Mutating an antibody Fv against a VOC domain-containing protein

Target, a VOC domain-containing protein: MSVMTVPAINSVAWFEFGTNQPEKVKEFYGELFDWKYVLNTNTPGVTYHSVMTPGAQQPAGGVWDSEGGFPDYAVFYVVVQDVAATVARAERLGAEVLMAPVSDSAGFTFARLRDTAGNHFGVFSAPAR

Starting Fv, with heavy (HC) and light (LC) chains each numbered sequentially: VH: QVQLVQSGAEVKKPGASVKVSCKASGYTFTDYIINWVRQAPGQGLEWMGWINIDSGKTDYAQKVQGRVTMTADTSTSTAYMDLRSLRSDDTAVYYCARTDLRSLSQEFDVWGQGTTVTVSS VL: DIVMTQTPLSLSVTPGQPASISCKSSQSLLFPPPHSLVYWYLQKPGQPPQLLIYEVSNRFSGVPDRFSGSGSGTDFTLKISRVEAEDVGIYYCMQLHGVRYTFGQGTKVEIK

Folding the sequences together gives this model.
């Protein structure tokens, strides 16, 4: 019996690999965890695969092929109510802002931060209803 | 001491080629990308492309695509930029600059001194 | 192609007065990564460029705190709170979009 879980505000809602070796990454996690991959065609000029984890109804993360032009990384994203407010509070707690809040045309807002221990992570908010 | 030291000035005729070298010292060469940036007299900076030293992969600016080849020799810690079919508007100072593949910030933190290439008949 | 447009192209400043340089990108930063990151460089007369600001607002090591960067979306600003004689030169913004870089045209800063 499976339990369907919808990400709540302040929960981890996405993960992302950036990698110069996307086929190695996809093979490794596919073999280890039975992850499946779907090519994302929504972003021209960017090679990005969505990650389908076992039993999931929607993608859980992505794999970006950086083509040798960016360092390898693995980060998580937390879904929040208000990205600007979260970033401001994170700064007061001692975080560094790596990418200030940016909104896309669909109304999603994103930011990237470095926590007080130096780890990179992201936050995002869905469009207002 | 981290340094990028470039080859000396070149004078070339239109239609010729030039190969500029960029010798790295004081750091692990294969941990970095080398970018090439040029500046025509009295003009701004123009990014030309990069080479990933470890993998040998390259990406070139559209304006120079087809005329440029960027290479590296890890045994001598030297990057090269070969620009072919030279035109008078290729007259510029050519810089190499590094970016750190261990860091997500990707700034050009260290630059070479520049190499003047003059293309004239 | 990404275009970075700087304004003004030239700036004449009385020593000790503030200066502000604008840089506008033809495209906004997009999610997901790679980041379209913004950097500021100073090229002093007769020298190669030197890094001032990375990732929009972070000062590089050794850069005085009179320099500050800000911005989001398509609009970015470099501010110098009090211009000193050693600050003369040409200031460039640069953007990383995907894995490619684009410079602005430059802003020449002079002391009047």
């Amino acid at each position: 019996m499976s339990v369907m879980t919808v990400p709540a505000i302040n929960s981890v809602a996405w993960f992302e690999f950036g990698t110069n070796q996307p086929e190695k990454v996809k093979e490794f996690y596919g073999e280890l965890f039975d992850w499946k991959y779907v090519l994302n065609t929504n972003t021209p000029g960017v090679t990005y695969h969505s990650v389908m984890t076992p039993g999931a109804q929607q993608p859980a993360g992505g794999v970006w092929d950086s083509e040798g032009g960016f360092p390898d990384y693995a980060v998580f994203y937390v879904v929040v109510q208000d990205v600007a407010a979260t970033v401001a509070r994170a700064e007061r707690l001692g975080a560094e802002v790596l990418m200030a809040p940016v909104s896309d045309s669909a109304g999603f807002t994103f930011a990237r931060l470095r926590d007080t221990a130096g780890n990179h992570f992201g936050v995002f908010s869905a469009p207002a209803r | 001491q981290v340094q990028l030291v470039q080859s000396g000035a070149e004078v070339k005729k239109p239609g010729a080629s030039v190969k500029v070298s960029c010798k790295a010292s004081g750091y692990t060469f294969t941990d970095y990308i080398i970018n090439w940036v040029r500046q025509a007299p009295g003009q701004g900076l123009e990014w030309m492309g990069w080479i990933n030293i470890d993998s040998g992969k390259t990406d070139y600016a559209q304006k120079v695509q087809g005329r440029v080849t960027m290479t590296a020799d890890t045994s001598t810690s030297t990057a090269y930029m070969d620009l072919r079919s030279l035109r008078s508007d290729d007259t510029a100072v050519y810089y190499c600059a590094r970016t750190d593949l261990r860091s997500l910030s990707q700034e050009f933190d260290v630059w070479g001194q520049g190499t003047t290439v003059t293309v004239s008949s | 192609d990404i275009v970075m447009t700087q304004t003004p192209l030239s700036l004449s400043v009385t020593p000790g007065q503030p200066a502000s340089i604008s840089c506008k990108s033809s495209q906004s930063l997009l999610f997901p990564p790679p980041h379209s990151l913004v950097y500021w460089y100073l090229q002093k007369p007769g020298q190669p460029p030197q890094l001032l600001i990375y990732e929009v607002s972070n000062r590089f090591s050794g850069v005085p705190d009179r320099f500050s960067g800000s911005g989001s979306g398509t609009d970015f600003t470099l501010k110098i709170s009090r211009v000193e004689a050693e600050d003369v030169g040409i200031y460039y913004c640069m953007q990383l979009h995907g894995v490619r870089y684009t410079f602005g045209q430059g802003t020449k800063v002079e002391i009047k």

All structures and outcomes here are computed predictions, untested by experiment.

1. How does HC L104T with LC F31Y compare with the starting Fv, the first parent?

Result: Predicted affinity falls sharply. In the parent, HC L104 rests against target F70, P71, Y73 and H120, and LC F31 against target Y77 and F110. Both replacements add polarity, which may suit these largely nonpolar patches poorly, but the candidate cannot be placed reliably enough to tell.

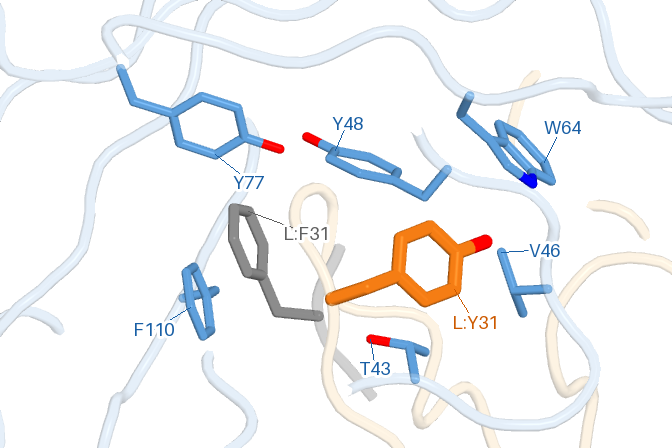
LC F31Y near target Y48, Y77 and F110, with the old side chain gray, the new one orange and target residues blue. The close-ups each come from a single predicted structure, whose polar contacts are dashed; the text goes by what most predictions agree on, which may be fewer bonds.

2. What does LC P32K/P33W do?

Result: The calculation disfavors it. The prolines touch target Y48 and E16, respectively. Both replacements reach target F110, the tryptophan also meeting Y48 and Y77, while LC F31 loses F110. The larger side chains may be displacing a useful neighbor.

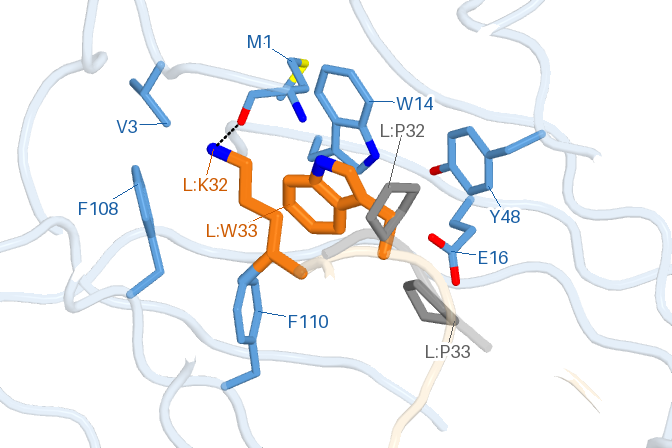
LC P32K/P33W near target E16, Y48 and F110, with the parent overlaid on the new pose.

3. How does LC L29I/L37M fare?

Result: Predicted affinity is about level, so the parent stays. LC I29 firms up a marginal contact with target V102, LC M37 meets M99 where leucine grazed L98, and LC L30 gains target T43. These conservative hydrophobic swaps add contact without evident net benefit.

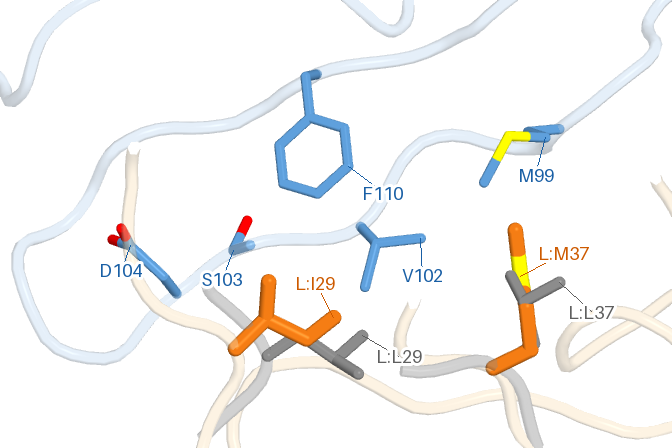
LC L29I/L37M near target M99 and V102, with the parent overlaid on the new pose.

4. What follows from HC S103M/L104E with LC P34Y?

Result: Predicted affinity falls. HC E104 keeps target F70 and forms a salt bridge with R112, but gives up P71, Y73 and H120. HC M103 and LC Y34 only brush the target, and LC F31 loses target F110. The new charge pair may not repay the lost packing.

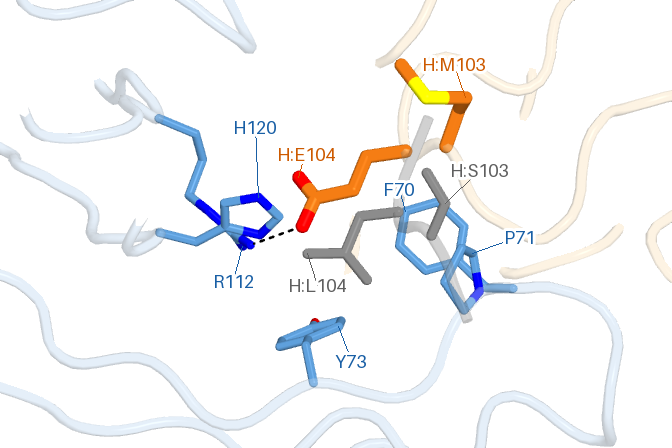
HC S103M/L104E beside target F70, P71 and R112.

5. How does the calculation treat HC L101M with LC P33V/H35F?

Result: It favors this candidate, which becomes the parent. HC M101 settles against target G69, F70 and P71, a loop that leucine only skimmed. LC F35 trades a hydrogen bond to target R112 for packing against F70, Y73, R112 and H120, while LC V33 loses proline's contact with E16. Flexible methionine may fit the loop more closely, though no mutation is isolated.

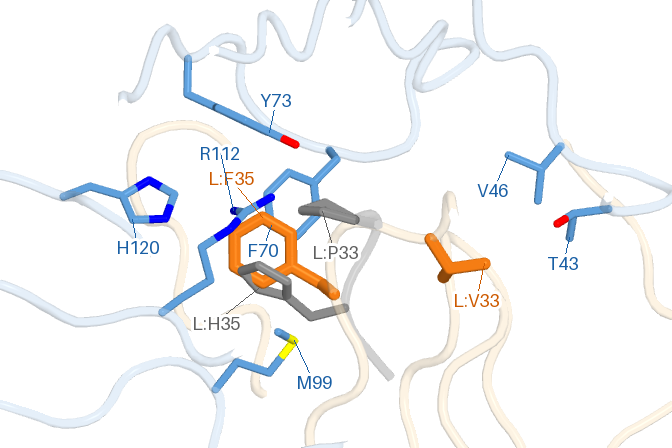
LC P33V/H35F with target F70, Y73, R112 and H120.

6. Does LC F31M/P32L change the prediction?

Result: Hardly, and the parent is retained. LC position 31 loses a backbone hydrogen bond to target T43 and packing against F110, while LC position 32 leaves N40 and Y48. A new salt bridge between LC E55 and target R114 may compensate, but the contacts do not clearly explain the tie.

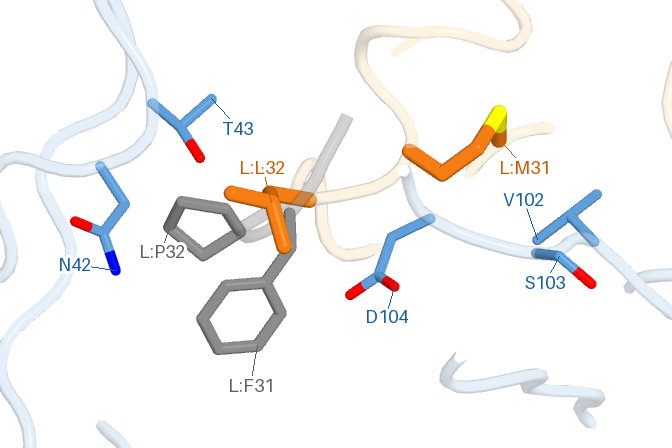
LC F31M/P32L near target T43 and D104, with the parent overlaid on the new pose.

7. What is the effect of HC K57T with LC V99I?

Result: Predicted affinity holds roughly steady, and neither mutation is kept. The shorter HC T57 nearly loses target E67. LC I99 picks up E67 in place of S66 while retaining W64 and G69, so the changes may offset each other.

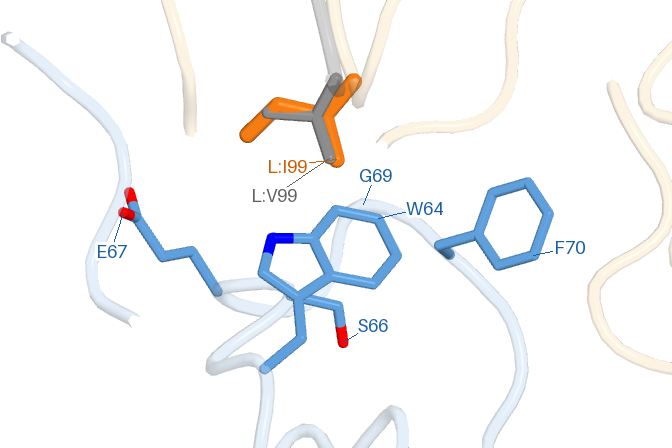
LC V99I beside target W64, S66, E67 and G69.

8. Where does LC L30T/F35H stand against the parent?

Result: Predicted affinity rises sharply, making this the new parent. Where leucine leaned on target T43, LC T30 touches N42 and makes a backbone hydrogen bond to T43. The restored LC H35 hydrogen-bonds to target R112 and contacts W64 and F70. Nearby, LC F31 gains target Y48 and LC P32 gains T43. Smaller polar residues plausibly seat CDR-L1 better, although their separate contributions are unknown.

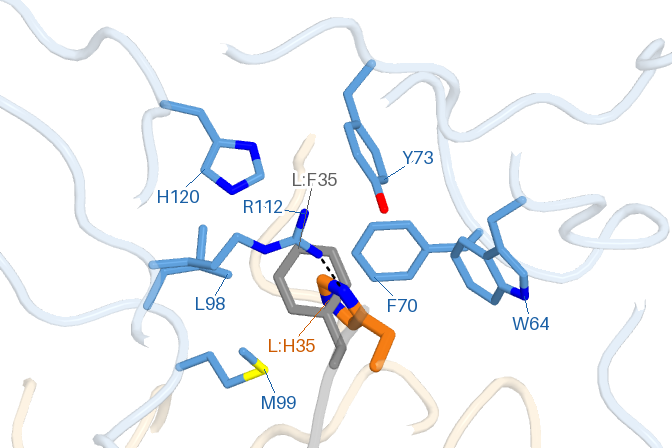
LC F35H among target W64, F70 and R112.

9. What happens with HC S103T and LC L37M?

Result: The pair is favored by the calculation and carried forward. LC M37 keeps target L98 and exchanges M99 for F70, whose aromatic ring is a suitable partner for methionine. LC H35 adds packing against target R112, while HC T103, like serine, only grazes P71. Since LC L37M also appears in the neutral candidate 3, any benefit from it may depend on its surroundings.

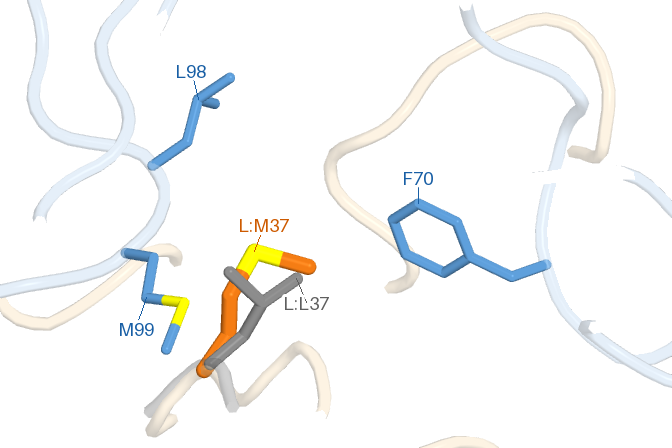
LC L37M beside target F70, L98 and M99.

10. How does HC I33E with LC L29F compare?

Result: The calculation strongly disfavors it. HC E33 loses isoleucine's close fit against target G69. LC F29 spreads over target V102, S103, D104 and F110 but forfeits the main-chain hydrogen bond with S105, and LC T30 and P32 lose their backbone bonds to target T43. Added bulk may unseat CDR-L1, and glycine offers glutamate no countercharge.

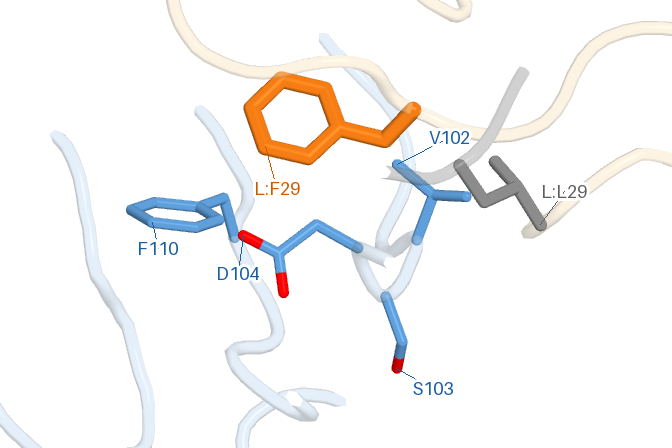
LC L29F near target V102, D104 and F110, with the parent overlaid on the new pose.

11. What about HC I33T with LC L29R?

Result: Predicted affinity falls steeply. HC T33 leaves target G69 and only skims G68. LC R29 lies along target S103, D104 and S105 without the main-chain bond, and the backbone bonds from LC T30 and P32 to target T43 again disappear. Either mutation could be responsible.

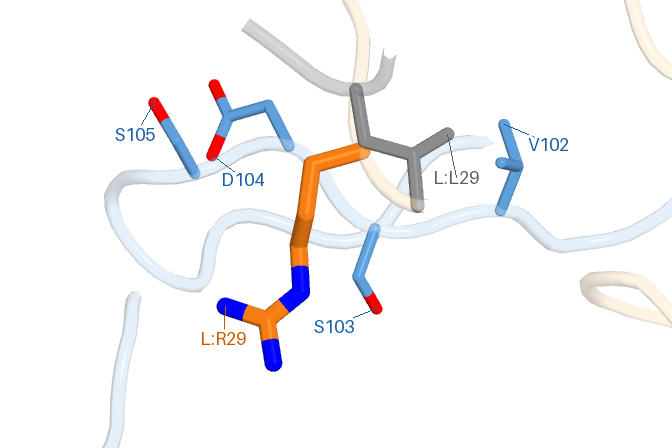
LC L29R alongside target V102, S103, D104 and S105.

12. What comes of HC I33Q with LC F31W/P32N?

Result: There is a large fall in predicted affinity. LC W31 reaches target W14 and N40, and LC N32 hydrogen-bonds to T41 and T43. However, the backbone bonds from LC positions 30 to 32 to target T43 are gone, LC H35 loses packing against R112, and HC Q33 scarcely reaches G69. The new contacts appear to be poor substitutes.

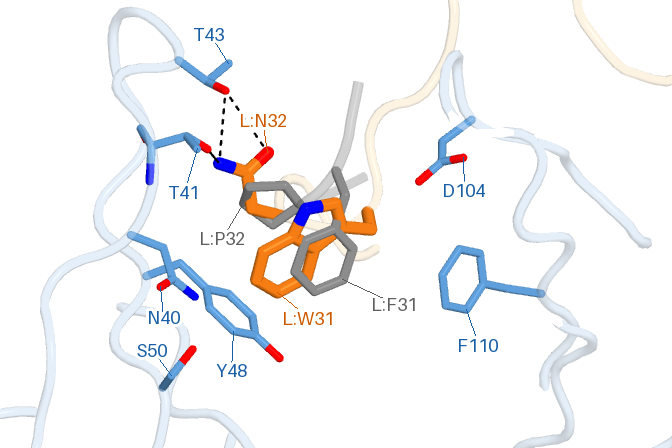
LC F31W/P32N among target N40, T41, T43, Y48 and F110.

13. How is LC E55L/L96F judged?

Result: It is heavily disfavored by the calculation. LC L55 escapes the like charge of target E96 but sacrifices the R114 salt bridge, moving from L98 to M99 and A100. LC F96 still touches target F70. The binder shifts and LC T30 loses its bond to target T43, suggesting that the lost charge pair or the added bulk disturbs the wider fit.

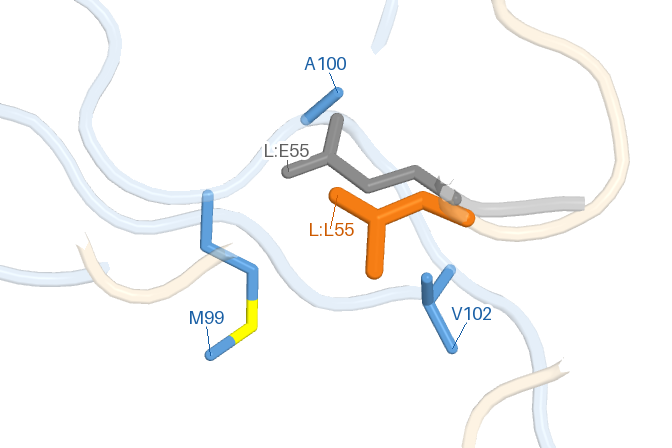
LC E55L near target M99 and A100, with the parent overlaid on the new pose.

14. What does HC L104F with LC L96N yield?

Result: Predicted affinity falls far below the parent's. HC F104 adds target Y73 and L98 to leucine's contacts, but polar LC N96 lets go of F70. The binder moves, breaking the bonds from LC L29 to target S105 and LC T30 to T43. These losses apparently outweigh the extra packing.

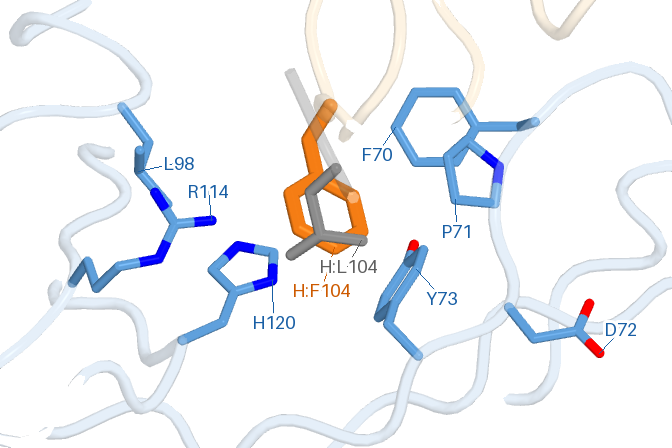
HC L104F among target F70, P71, Y73, L98 and H120.

The best design is candidate 9, whose predicted affinity is far above the start's. It carries HC L101M/S103T and LC L30T/P33V/L37M.

Final Fv: VH: QVQLVQSGAEVKKPGASVKVSCKASGYTFTDYIINWVRQAPGQGLEWMGWINIDSGKTDYAQKVQGRVTMTADTSTSTAYMDLRSLRSDDTAVYYCARTDMRTLSQEFDVWGQGTTVTVSS VL: DIVMTQTPLSLSVTPGQPASISCKSSQSLTFPVPHSMVYWYLQKPGQPPQLLIYEVSNRFSGVPDRFSGSGSGTDFTLKISRVEAEDVGIYYCMQLHGVRYTFGQGTKVEIK

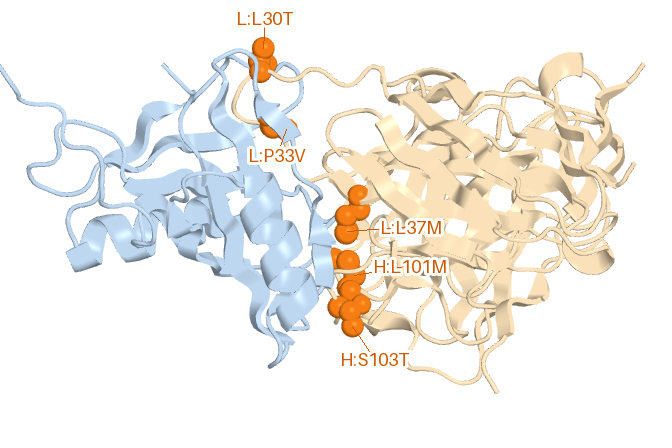
The final complex, with the target pale blue, the binder pale orange and side chains that differ from the start as orange spheres.

For this target, the predictions favor uncharged, mostly aliphatic side chains around F70 and P71: HC M101, L104 and Q106 meet both, and LC M37 and L96 meet F70. HC I33 and W50 cover the adjoining target glycines, HC N52 hydrogen-bonds to the G68 backbone, and LC V99 rests against W64.

They also favor a CDR-L1 whose backbone bonds to target T43 and S105, with leucine at LC 29, small polar threonine at LC 30, and LC F31 and P32 against target Y48. The target's arginines take polar partners, LC H35 for R112 and acidic LC E55 for R114.

The changes to avoid, though tested only in combinations, are polar replacements at HC 33, HC 104 and LC 96, bulkier residues at LC 29 and 31, and loss of the LC 55 charge. Extra side-chain contact is consistently disfavored when it comes at the expense of the LC T30 backbone bond to target T43.